# Mutating a nanobody against ribosomal protein bS6

Target, the bacterial small ribosomal subunit protein bS6: MIIERRCRMHKYEAMVIVKPDLSDEDKKILFKQIDDAIVKNGGQITQSGVWAERRKLYFPIKKFMEGIYYLSAFTAPAAAVKEVRSIFRINENILRVLFTRMDN

Starting nanobody (VHH): EVQLVESGGGQVETGGSLRLSCQASGSIYGIFLMAWFRQRPGKEREFVATIISSDGETTYGSSVKGRFTISRDNAKSTVYLQMNSLKPEDTAVYYCYALSVRGDSWGQGTQVTVSS

Computed backbone of the complex, before any changes:
């Protein structure tokens, strides 16, 4: 059965907050994994990059008081956001993922 | 950029209640979360409560859990802090906060004073 509502694309941004103590190499691998997860789930990335390299958290997450904020702008069906959120929540190096819808 | 305006502060007796409001305006699309912080006299600013824009998930500081409730009215772009069972140690300036693609936004603060 075709899920027709999944065909509509929306503009999203994801703010992915990651552990601040990763090596430069491990950060690059993680950022690629983040973008790849979005693309694998039907997203199309329009822009991505480090938004803040060491920024205080609004409250501590696991013992960390700071994190690296990685911002990815993309279009995707709404169902993809649920799947991508689930993938990110189990990653030990991701402290928090926040989504917002940009269109309208 | 996002502008935040708090209201509802004031003086109240121990055991009383207050409801703070924070209205967001300006570039309100792209807000990831909104929160309340407070600064007690002589102390650092501390986390009170947050609400995630995308799913409405809430988190509370341990000192206020069970007494304070954060909520949102999306139609008014307003976040509330319902404060019940107030204690003198809740006396502080309460700040509204938003995280967006443009960075942090803070309100000007509203004073809450809880008298014995």

The site spanned a face of the target's sheet (E13, M15, W51, L71 and L98 to T100), the loop residues R55, Y58 and F59, the helical R89 and the terminal N104. The nanobody met it with all three CDRs and framework residue F47. Numbering is sequential along each chain rather than by an antibody scheme.

All structures and outcomes here were computed, and none was tested in an experiment. Each round mutated the best design so far and was compared with it.

## Round 1: G30Q + F32T

In the binder's CDR1, G30 grazed target T100, R101 and M102, while F32 lay against target E13, M15 and L98 to T100. Predicted binding was much weaker, and the pair was dropped. No reliable pose emerged. Threonine probably could not cover the surface that the ring had, though the glutamine may also have contributed.

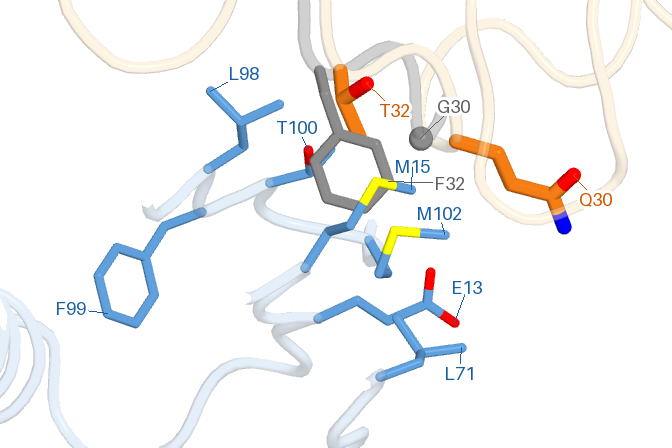
G30Q + F32T near target E13, M15 and L98 to T100, with old side chains gray, new ones orange and target residues blue. In every panel, a dashed line is a polar contact in that particular model; the description keeps to bonds found in a majority of the models.

## Round 2: V101P + R102Y

In CDR3, binder V101 rested on target E13 and L71 and made a backbone hydrogen bond to target W51, which binder R102 only brushed. The calculation favored the pair, and it was carried forward. P101 kept the hydrogen bond and packed against target E13 and M102, while binder F32 gained target L71. Y102 made only light contact. Proline may have stiffened the loop in a useful shape, but its effect was not isolated.

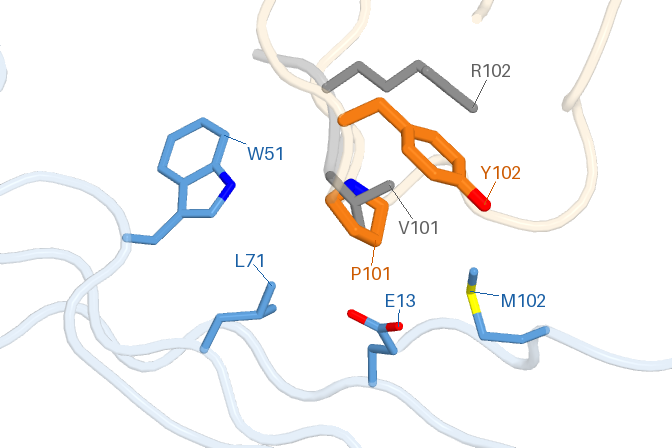
V101P + R102Y beside target E13, W51, L71 and M102.

## Round 3: F32P + G103L

Binder F32 now covered target E13 to M15, L71 and L98 to T100, and G103 in CDR3 lightly touched target W51. The variant ranked far lower and was set aside. It could not be placed with confidence. Proline removes the aromatic ring and restricts the backbone, either of which could have disrupted CDR1; leucine may also have crowded CDR3.

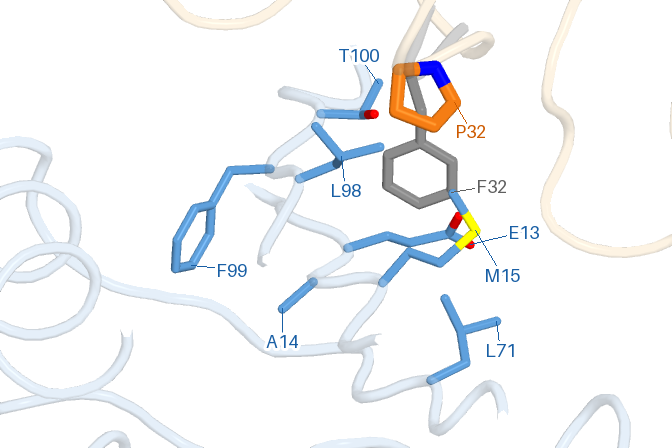
F32P with target E13 to M15, L71 and L98 to T100.

## Round 4: Y29T + T50K

Binder Y29 in CDR1 leaned on target N104, and T50 in CDR2 on target Y58. These mutations were predicted to weaken binding greatly and were not kept. Without a dependable pose, the cause stayed uncertain. A long, charged lysine plausibly fitted poorly beside the target's aromatic loop, and threonine offered less surface than tyrosine.

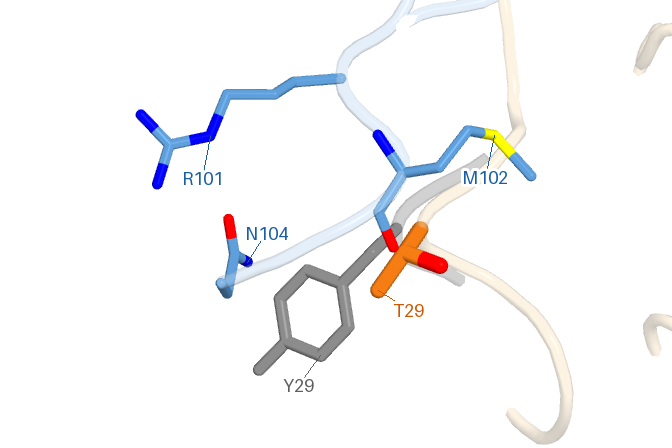
Y29T near target R101, M102 and N104, with the variant overlaid on the earlier pose.

## Round 5: L99F + S100I

In CDR3, binder L99 packed against target W51, and S100 barely reached it. The pair ranked lower and was discarded. Binder F99 touched target M15, W51, Y69 and L98, but I100 had no stable contact and binder F32 lost target L71. The added ring may have made its contacts at the expense of F32's fit.

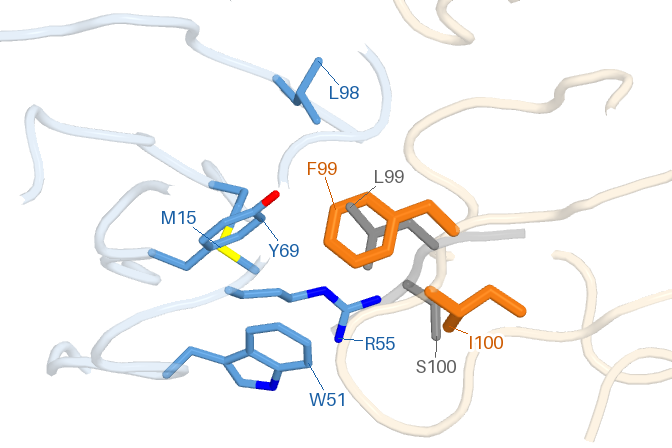
L99F + S100I among target M15, W51, R55, Y69 and L98.

## Round 6: F32N + D55W

Binder F32 still occupied its broad patch on the sheet, and D55 in CDR2 was then only grazing target R85. The calculation strongly disfavored the variant, which was dropped. No trustworthy pose was found. Polar asparagine likely suited the greasy patch around target M15 and L98 poorly, and tryptophan removed a negative charge near an arginine.

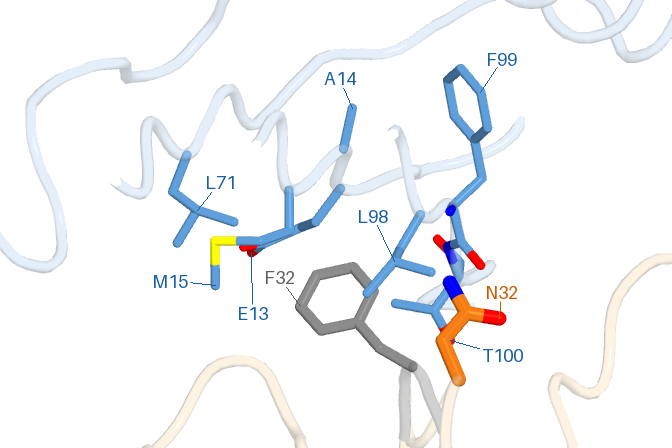
F32N near target M15, L71 and L98 to T100, with the variant overlaid on the earlier pose.

## Round 7: I52A + S53I

In CDR2, binder I52 sat against target L98, while S53 had no lasting contact. Predicted binding was stronger, making this the best design so far. A52 only skimmed target R96 and L98, and I53 formed no steady contact. The gains lay elsewhere: binder Y29 reached target R101, binder G30 hydrogen-bonded to it backbone to backbone, and binder S54 bonded to the backbone of target F99. Trimming position 52 may have let the loops settle closer to the strand.

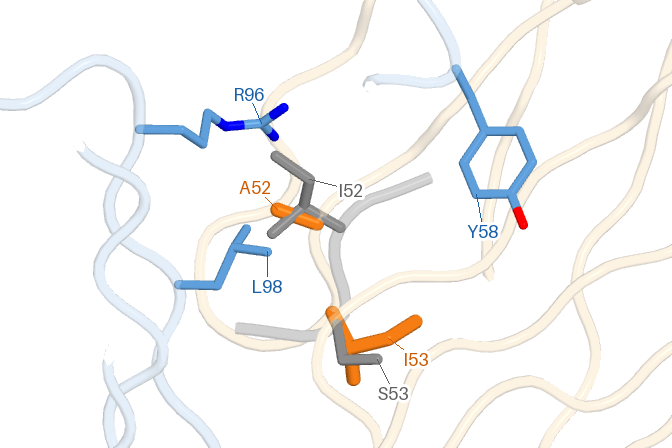
I52A + S53I near target Y58, R96 and L98.

## Round 8: G30F + L99V

The backbone of binder G30 now bonded to target T100 and R101, and binder L99 still met target W51. The variant ranked much lower and went no further. Its pose was too uncertain to interpret. A ring at position 30 could have obstructed the close backbone approach, while the shorter valine may have loosened packing on W51.

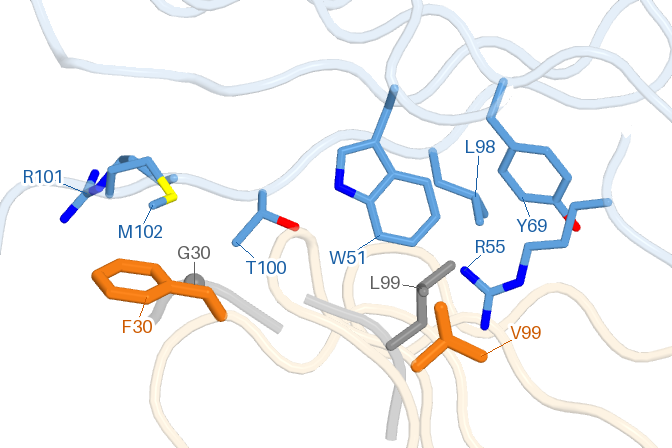
G30F + L99V with target W51 and T100 to M102.

## Round 9: T50Y + G103F

Binder T50 by now only brushed target F59, as binder G103 did target W51. Predicted binding was far weaker, so both residues stayed as they were. Y50 packed on target F59 and R96 and hydrogen-bonded to the latter, while F103 remained marginal. These contacts did not explain the loss; the rings may have strained positions that had held small residues.

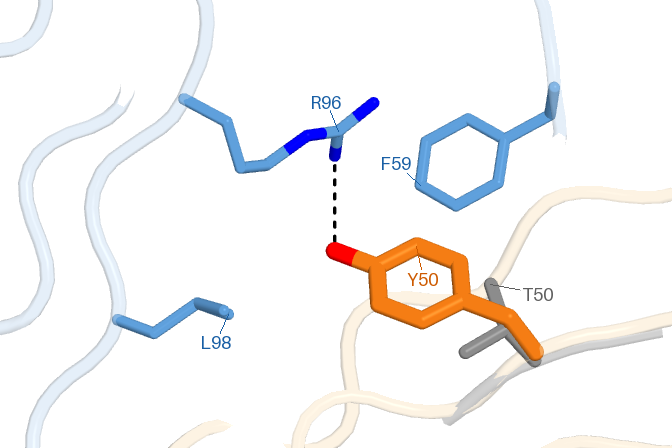
T50Y beside target F59, R96 and L98.

## Round 10: I31F + S100G

Binder I31 in CDR1 bonded through its backbone to target T100, and binder S100 lay at the edge of target W51. The pair was heavily disfavored by the calculation and abandoned. F31 lost that bond, and binder G30 lost its bonds to target T100 and R101. Binder Y29 picked up a backbone bond to T100 but left R101. This suggested that CDR1 had slipped along the strand, while G100 showed little change in contact.

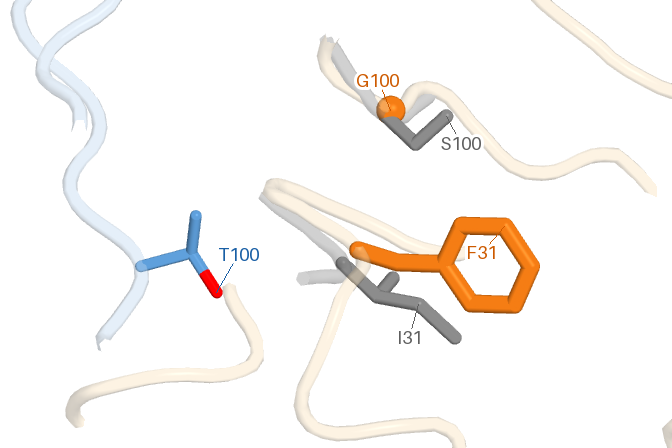
I31F + S100G with target T100.

## Round 11: T50S + E57Y

In CDR2, binder T50 lightly touched target F59, and E57 formed a salt bridge with target R89. The mutations were predicted to weaken binding and were left out. S50 gained target Y58, but Y57 merely grazed target R89 and R96. Binder Y29, Y97 and Y102 also lost packing. The missing charge pair was a likely cause, since tyrosine cannot balance arginine's charge.

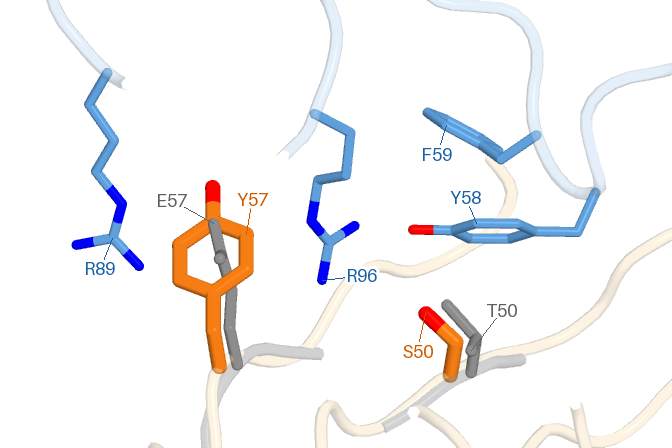
T50S + E57Y near target Y58, F59, R89 and R96.

## Round 12: T50A + Y102W

Binder T50 again started from slight contact with target F59, and binder Y102 rested on target M102. This variant ranked higher and became the best design so far. A50 and framework F47 both packed against target Y58, and W102 stayed on M102. Binder Y97 left Y58, and binder S54 lost its bond to target F99. Alanine may have made room for the aromatic loop, or the larger indole may have covered the methionine better.

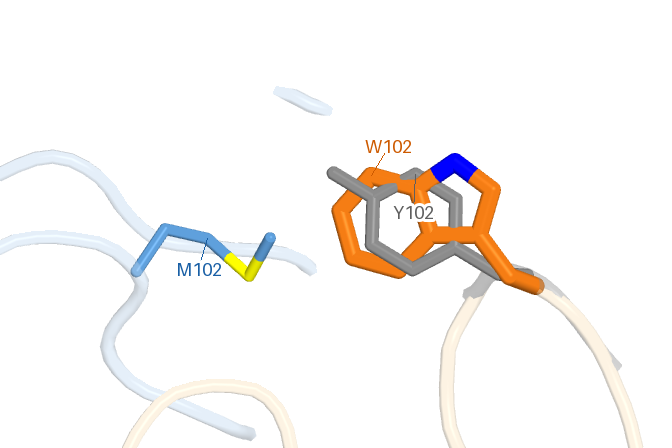
Y102W against target M102.

## Round 13: G30Y + L33Y

In CDR1, binder G30 held its backbone bonds to target T100 and R101, and L33 packed on target Y58 and L98. Predicted binding was much weaker, and the pair was rejected. The pose shifted: Y30 hydrogen-bonded to target E13 and Y33 to target R96, but the G30 backbone bonds disappeared and binder Y29 lost its packing. The added bulk probably pushed CDR1 out of position.

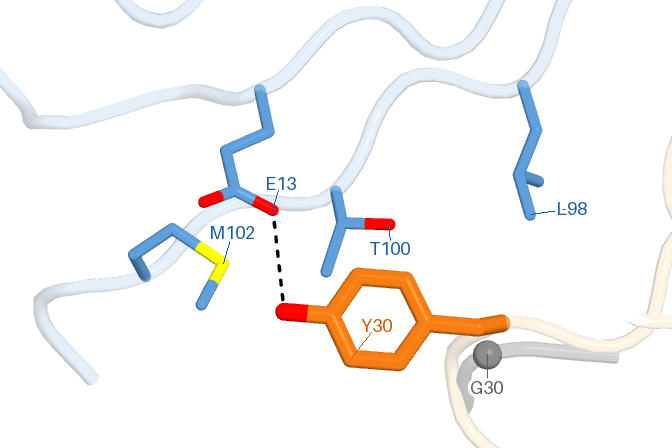
G30Y near target E13, L98, T100 and M102, with the old binder overlaid on the new pose.

## Round 14: Y29R + F32Y

Binder Y29 lay across target R101, D103 and N104, and binder F32 covered its usual patch. The variant ranked far lower and was not retained. R29 bonded to the backbone of target N104. Y32 hydrogen-bonded to target E13 but lost target A14, L71 and F99. Binder G30, L99 and P101 lost contacts too. Even an added hydroxyl may have been too much here, although the arginine could share the blame.

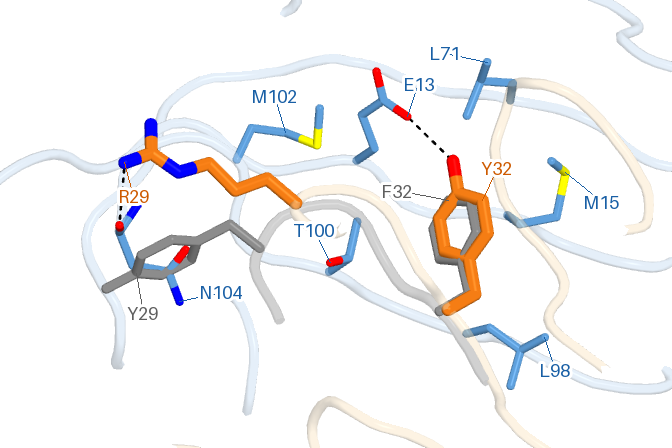
Y29R + F32Y with target E13, M15, L71, L98 and N104.

## Round 15: Y29R + L33W

Binder Y29 covered the target's tail, and binder L33 touched target Y58 and L98. The calculation strongly disfavored this combination, and it was dropped. R29 bonded to target T100 and D103, and W33 kept leucine's partners. However, binder G30 lost its backbone bonds and binder A50 lost target Y58. Both variants carrying Y29R lacked the bond from G30 to target R101, hinting that the tyrosine helped position CDR1.

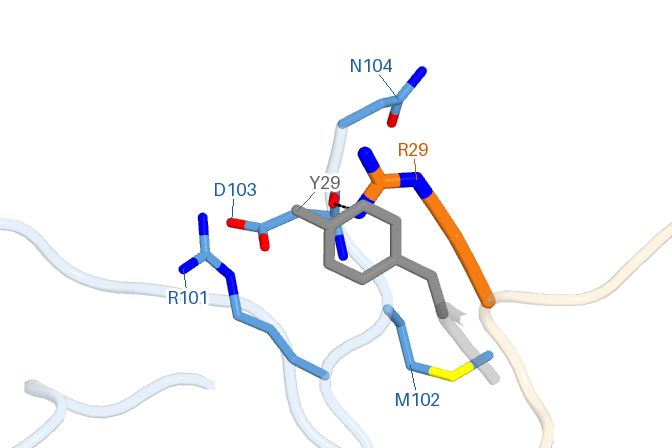
Y29R beside target R101 to N104.

## Round 16: L99I + D104Q

In CDR3, binder L99 packed on target W51, and D104 formed a salt bridge with target R55. The pair was predicted to weaken binding sharply and was discarded. I99 still met W51, but neutral Q104 scarcely touched R55, and binder A50 lost target Y58. Losing the salt bridge was the simplest explanation, though isoleucine's different branching may have mattered.

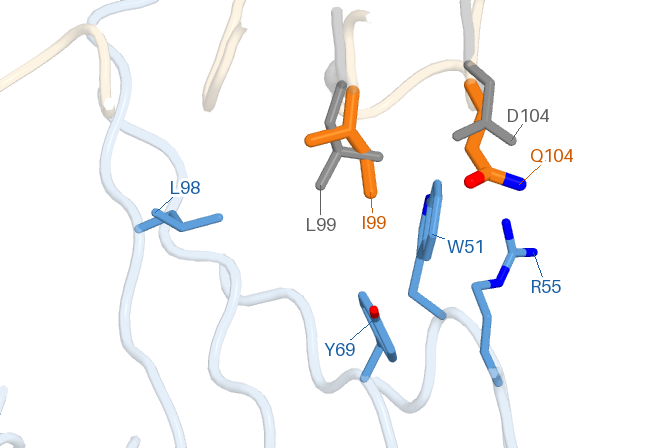
L99I + D104Q near target W51, R55, Y69 and L98.

## The resulting design

The best design overall came from round 12 and carried T50A + I52A + S53I + V101P + R102W. Its predicted binding was much stronger than the starting design's, and its interface was modelled with confidence.

Final sequence: EVQLVESGGGQVETGGSLRLSCQASGSIYGIFLMAWFRQRPGKEREFVAAIAISDGETTYGSSVKGRFTISRDNAKSTVYLQMNSLKPEDTAVYYCYALSPWGDSWGQGTQVTVSS

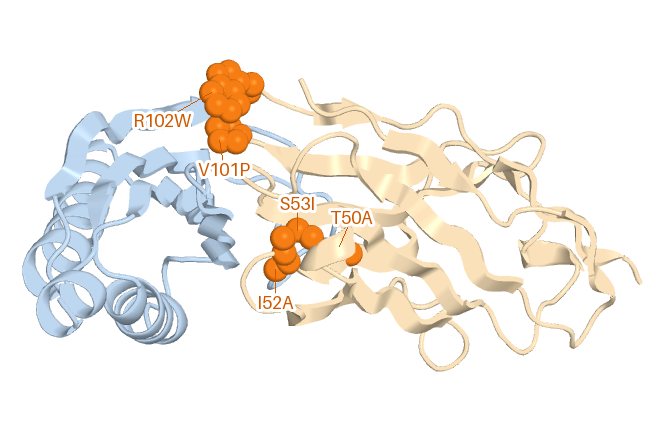
The final complex, with the target pale blue, the binder pale orange and side chains that differ from the start as orange spheres.

## What this target wants from a binder

Mutations were tested in pairs, so preferences at single positions remained inferences. The predictions favored an intact CDR1: phenylalanine at binder position 32 over target M15, L71 and L98, G30 and I31 bonding through their backbones along target T100 and R101, Y29 on the tail, and L33 between target Y58 and L98.

Around that core, they favored alanines at binder positions 50 and 52, with framework F37 and F47 meeting the target's Y58 and F59 loop. In CDR3, they favored L99 on target W51, and P101 and W102 against target M102. Acidic binder residues matched the target's arginines: D55 with R85 and R89, E57 with R89 and R96, and D104 with R55.

The calculation disfavored variants that replaced binder F32, added bulk at binder positions 30, 31, 33, 50 or 103, or removed those acids. New side-chain contacts did not make up for disturbing the CDR1 backbone bonds.